# Reading a minibinder's interface with an archaeal glutaredoxin

Target, a glutaredoxin from Archaea: MSSVNEILAGAESDFVMFTTTVCPYCRRAKNMLDAKGLSVEEHDLSETPDLRIEVVTMTGHRTVPAIWDVRGDDPTFVGGSDDLLEYL

Starting minibinder, 90 residues: SFSRELERQLRKLRELRRKYKKMGVKSKKEMVEQAKKMAKEIGLPEKHEKEFIEMLKDFLIVMEDKQLNRAFDNIMDMFEDFLIWIDENQ

The target site ran from loop residues Thr21 to Cys23 along a helical stretch from Pro24 to Lys36, with Asp82 and Leu85 alongside. The binder covered it with its third and fourth helices. All structures here were modeled, so every effect on binding is a prediction rather than a measurement.

## The contacts at target Pro24, Asn31 and Met32

The first design made the replacement Trp85→Asn in binder helix 4, where tryptophan had rested against target Pro24. It was a poorer predicted binder. Asparagine still reached Pro24, but a small amide probably covered the proline less well than an aromatic ring.

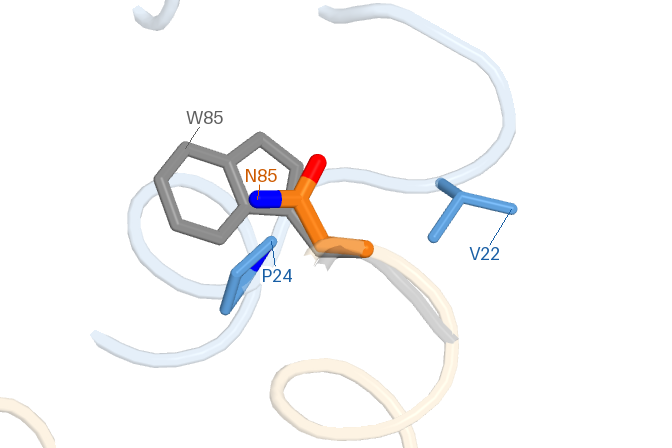
Trp85→Asn near target Val22 and Pro24, with the old side chain gray, the new one orange and target residues blue. Here and below, any dashes link polar atoms that lie close in one sampled model; the text counts only contacts that most of the models share.

Val62→Leu came with Asn74→His. In helix 3, Val62 had touched target Met32 and Lys36; in helix 4, Asn74 had lain against target Asn31 and hydrogen-bonded to it through its own backbone. Predicted affinity was lower. The binder could not be placed reliably, and neither replacement could be singled out.

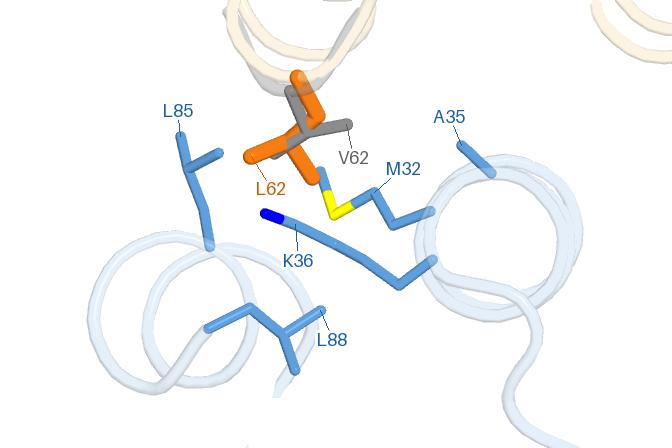
Val62→Leu among target Met32, Ala35, Lys36 and Leu85.

## Helix 3 beside target Arg28

Asp58→Leu changed a residue that had formed a salt bridge with target Arg28, touched target Leu85 and sat near the like-charged target Asp82. The replacement was predicted to be severely damaging. No dependable pose emerged, but the salt bridge probably mattered more than any relief from repulsion.

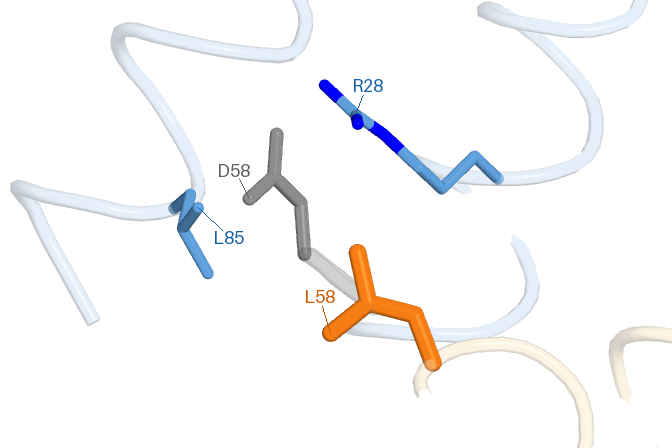
Asp58→Leu, overlaid on the earlier pose, with target Arg28 and Leu85.

The next design combined Met55→Val with Ile75→Glu. Met55 had contacted target Pro24, Tyr25 and Arg28, whereas Ile75, in helix 4, had no consistent target partner. Predicted affinity was essentially unchanged, and neither replacement was kept. Glu75 found no partner either. Binder positions 55 and 81 lost contact with Pro24, while binder Asp58 gained packing against Arg28, perhaps compensating.

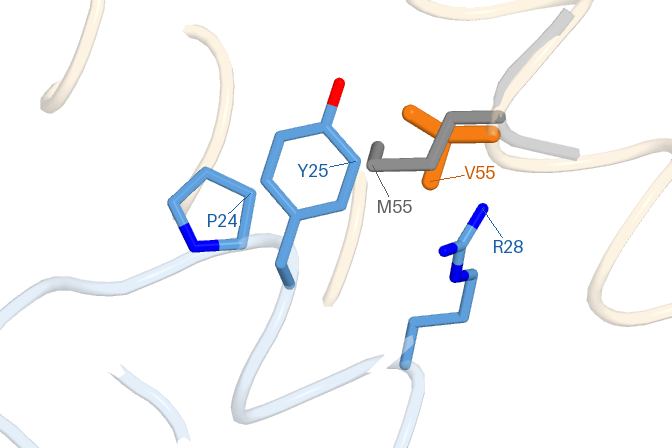
Met55→Val beside target Pro24, Tyr25 and Arg28.

## Helix 1, behind the interface

Glu5→Arg reversed a charge in helix 1, at a position without lasting target contact. This was a better predicted binder and became the best design so far, so Arg5 was carried forward. Arginine also stayed clear of the target, leaving the gain unexplained by direct contacts.

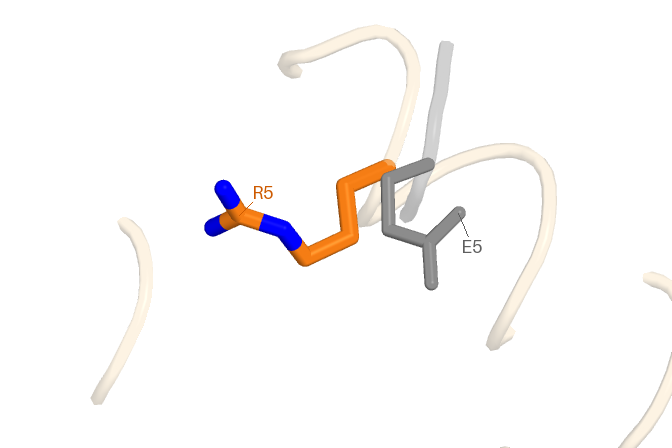
Glu5→Arg, with no target residue near enough to draw.

## Along target Arg27, Arg28 and Asn31

Asn74→Leu replaced the binder residue lying against target Asn31. Predicted affinity fell far below that of the best design so far. Leucine kept both the packing and the backbone hydrogen bond. Elsewhere, binder Asp81 gained packing against target Arg27, and binder Met55 lost a backbone hydrogen bond to target Arg28 seen in the Arg5 design. A hydrophobic side chain may have suited the polar surroundings poorly.

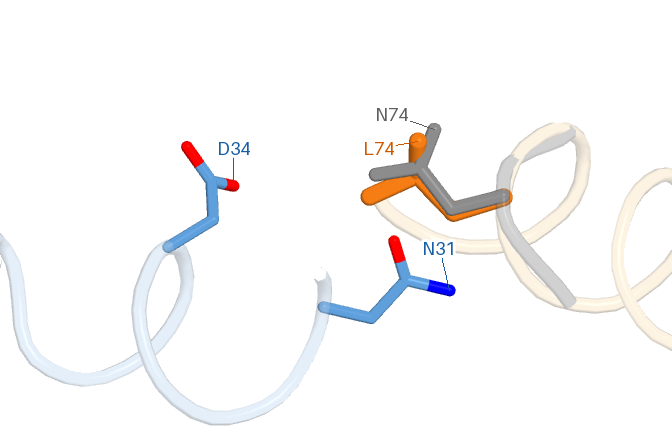
Asn74→Leu beside target Asn31 and Asp34.

Another design paired Asn74→Leu, again at target Asn31, with Met78→Arg. Met78, in helix 4, had lain against target Arg27 and Arg28. The pair made a much poorer predicted binder, with no trustworthy pose. A positive charge beside those arginines could be repelled, but Asn74→Leu alone had already produced a large loss.

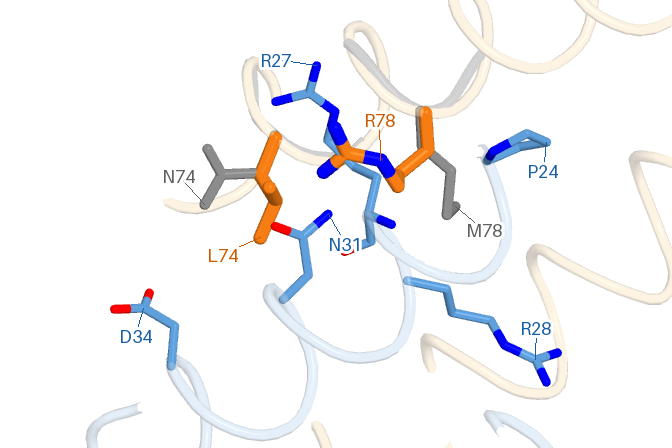
Met78→Arg and Asn74→Leu, overlaid on the earlier pose, with target Arg27, Arg28 and Asn31.

Met55→Leu was joined by Asp77→Glu. Met55 had touched target Pro24, Tyr25 and Arg28, its backbone bonding to the last, and Asp77 in helix 4 had leaned on target Arg27. Together they were predicted to be highly damaging. The binder's placement was uncertain, so contacts offered no explanation, though even conservative replacements alter branching and reach.

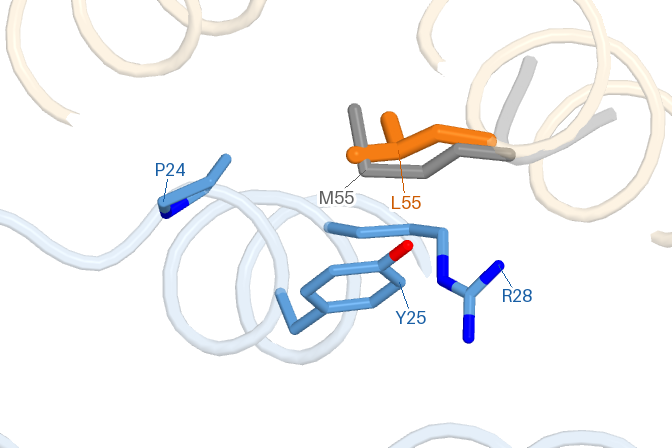
Met55→Leu near target Pro24, Tyr25 and Arg28.

Asn74→Phe and Asp81→Glu both fell in helix 4. Asn74 had met target Asn31, while Asp81 had touched target Pro24 and formed a salt bridge with target Arg27. Predicted affinity was much lower. Without a reliable pose, a bulky ring and an overlong acid both remained plausible causes.

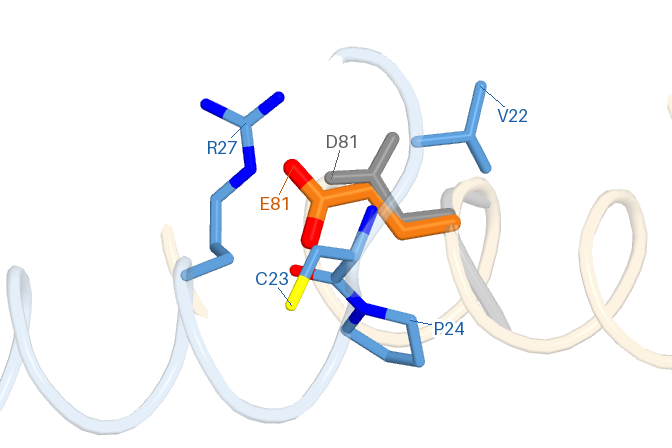
Asp81→Glu, overlaid on the earlier pose, with target Pro24 and Arg27.

## The loop at target Val22

Ile84→Lys and Glu88→Leu changed the end of helix 4, where Ile84 had packed against target Val22 and Glu88 had only grazed it. The pair was predicted to be advantageous, and both joined Arg5 in the best design so far. Binder Leu88 now covered Val22 while Lys84 merely brushed it. Binder Met55 lost its backbone bond to target Arg28, and binder Phe82 lost contact with target Pro24. Moving the hydrophobic side chain one helical turn may have suited the valine, although neither replacement was tested alone.

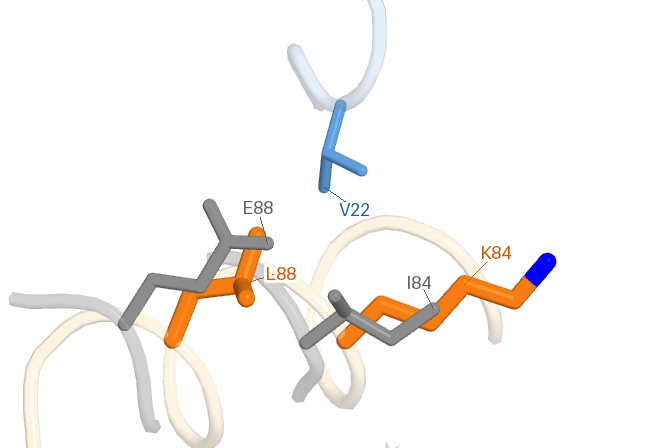
Glu88→Leu and Ile84→Lys around target Val22.

## The surface from target Pro24 to Lys36

Met55→Trp was combined with Phe59→Glu in helix 3. Met55 had by then touched target Pro24 and Tyr25, and Phe59 had lain across target Arg28, Asn31 and Met32. This was a far poorer predicted binder, and its pose was unresolved. Crowding by tryptophan or burial of a charge near Met32 might have been responsible.

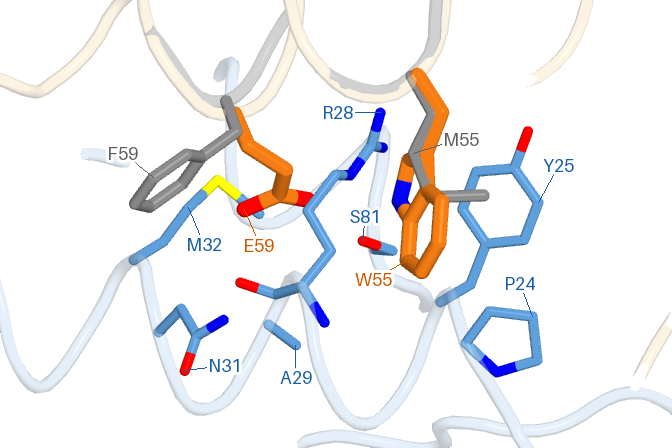
Met55→Trp and Phe59→Glu, overlaid on the earlier pose, with target Pro24, Tyr25, Arg28 and Met32.

The following design carried Val62→Tyr and Met63→Ala. Val62 had contacted target Met32 and Lys36; Met63, in the adjoining loop, had skimmed target Ala35. Predicted affinity dropped sharply. Ala63 still skimmed Ala35, and tyrosine kept valine's partners, reached target Leu85 and Leu88, and hydrogen-bonded to the Leu85 backbone. Binder Ile61, however, lost its contact with Leu85. The ring may have displaced its neighbor, or the shortened loop side chain may have mattered.

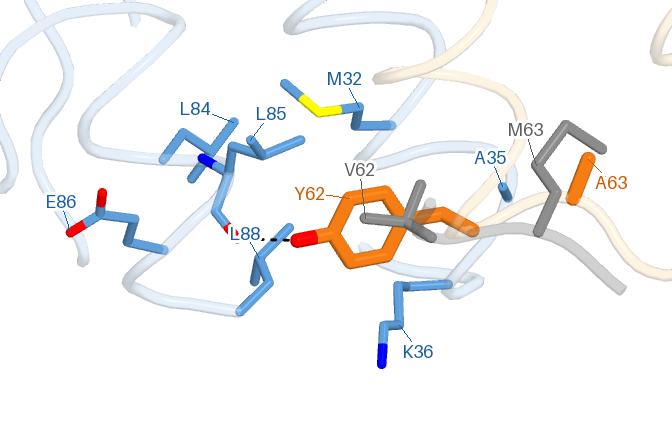
Val62→Tyr and Met63→Ala among target Met32, Ala35, Lys36, Leu85 and Leu88.

Met78→Ile altered the side chain resting on target Arg27 and Arg28. It was predicted to be strongly damaging. Isoleucine retained those partners and binder Met55 regained its backbone bond to Arg28, but binder Asn74 lost its own to target Asn31. A stiff, branched residue may have shifted the helix where flexible methionine had fitted.

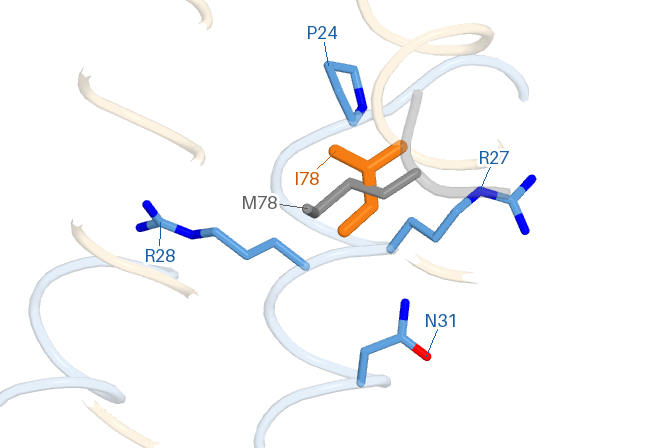
Met78→Ile beside target Arg27, Arg28 and Asn31.

Phe59→Leu exchanged the ring lying across target Arg28, Asn31 and Met32 for a smaller aliphatic group. Predicted affinity was much higher, and Leu59 was carried forward in the best design so far. Leucine kept the same partners. New packing appeared between binder Gln67, Asp81 and Lys84 and target Ala35, Arg27 and Val22, respectively, although binder Asn74 stopped packing against Asn31. Less bulk, still nonpolar, probably let the helices settle more closely.

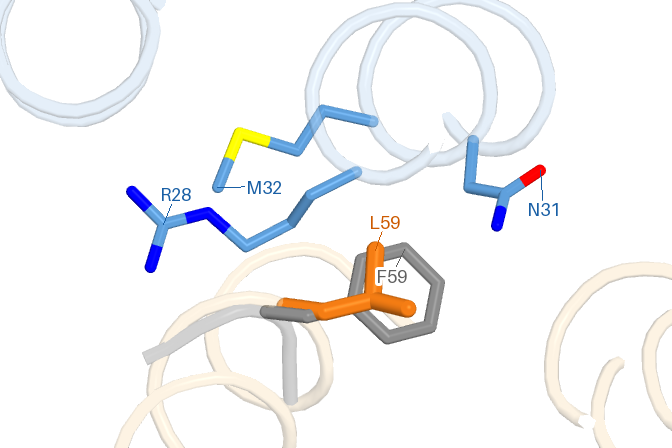
Phe59→Leu against target Arg28, Asn31 and Met32.

## The length of helix 4

Gln67→Trp accompanied Lys84→Leu. Gln67 had touched target Ala35 and hydrogen-bonded to its backbone, while Lys84 had rested on target Val22. The result was a much poorer predicted binder. Leu84 kept the Val22 contact, but Trp67 had no stable partner, and binder Asp81 lost its packing against target Arg27. Losing glutamine's hydrogen bond was a plausible cause, though not an isolated one.

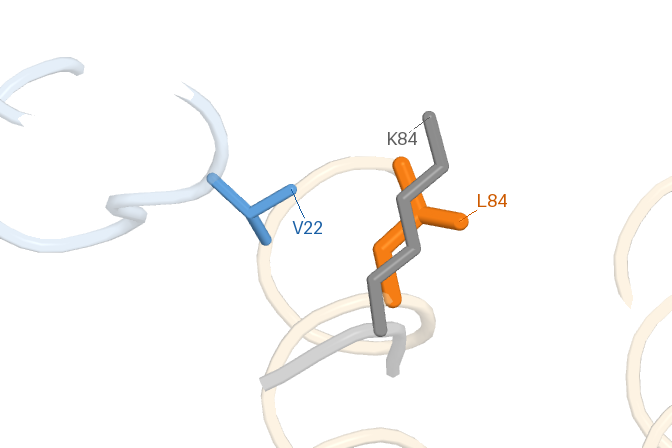
Lys84→Leu next to target Val22.

Trp85→Tyr changed the aromatic residue covering target Pro24. It was predicted to be tolerated, with little difference either way, and tryptophan stayed. Tyrosine also covered Pro24, and binder Arg70 gained a salt bridge with target Asp34. Set beside the asparagine result, this suggested that either aromatic ring could serve.

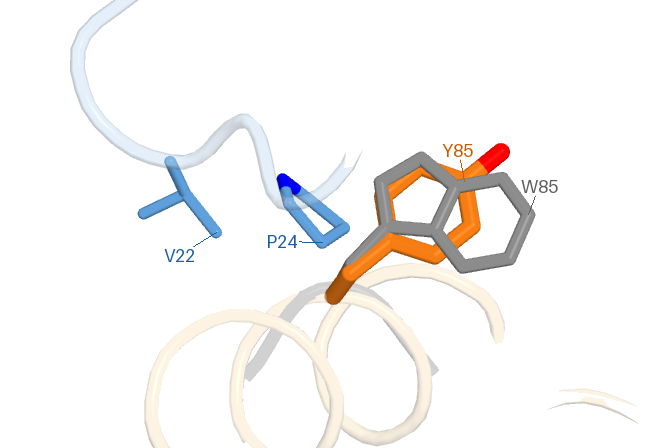
Trp85→Tyr near target Val22 and Pro24.

Met78→Asp put an acid where methionine had touched target Arg27 and Arg28. Predicted affinity was far lower, and no convincing pose was found. Despite the complementary charge, this position probably needed a long, flexible, nonpolar chain against the arginines' carbon stems, consistent with the isoleucine result.

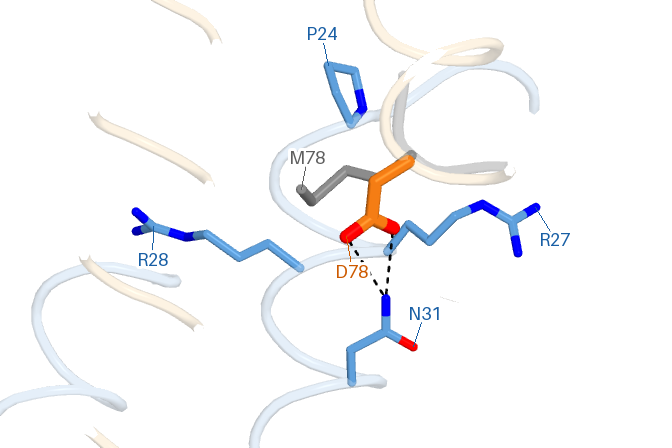
Met78→Asp, overlaid on the earlier pose, with target Arg27 and Arg28.

## What the glutaredoxin surface wants

The best design overall carried Glu5→Arg, Phe59→Leu, Ile84→Lys and Glu88→Leu, and was a far better predicted binder than the start, with a confidently modeled interface.

Its sequence: SFSRRLERQLRKLRELRRKYKKMGVKSKKEMVEQAKKMAKEIGLPEKHEKEFIEMLKDLLIVMEDKQLNRAFDNIMDMFEDFLKWIDLNQ

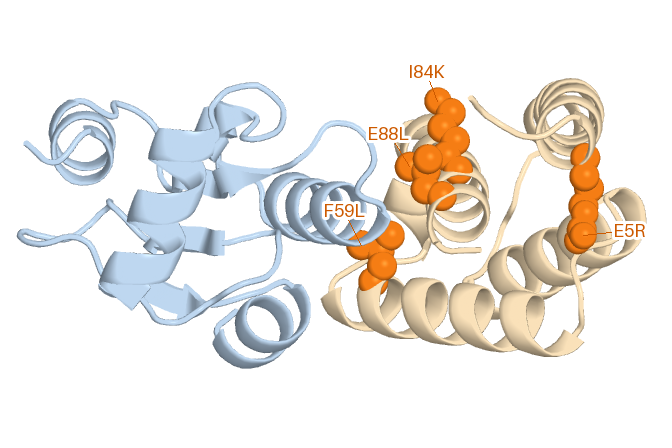
The final complex, with the target pale blue, the binder pale orange and side chains differing from the start as orange spheres.

On binder helix 3, the predictions favored an acid at 58 to pair with target Arg28, and leucine over phenylalanine at 59. Modest nonpolar side chains at 55, 61 and 62 completed that face. On helix 4, they favored asparagine at 74 beside target Asn31, methionine at 78 against the arginines, and an aromatic ring at 85 over target Pro24. The best design also retained binder Gln67's bond to target Ala35 and binder Asp81's salt bridge with target Arg27. Binder Lys84 and Leu88 were favored as a pair at target Val22, and Arg5 for unclear reasons.

The predictions argued against removing the charge at 58, placing a hydrophobic residue at 74, or introducing branching or charge at 78. Large aromatics at 55, 62 and 67 appeared only in much poorer predicted binders, though always alongside another replacement. Throughout, fit seemed to matter more than bulk.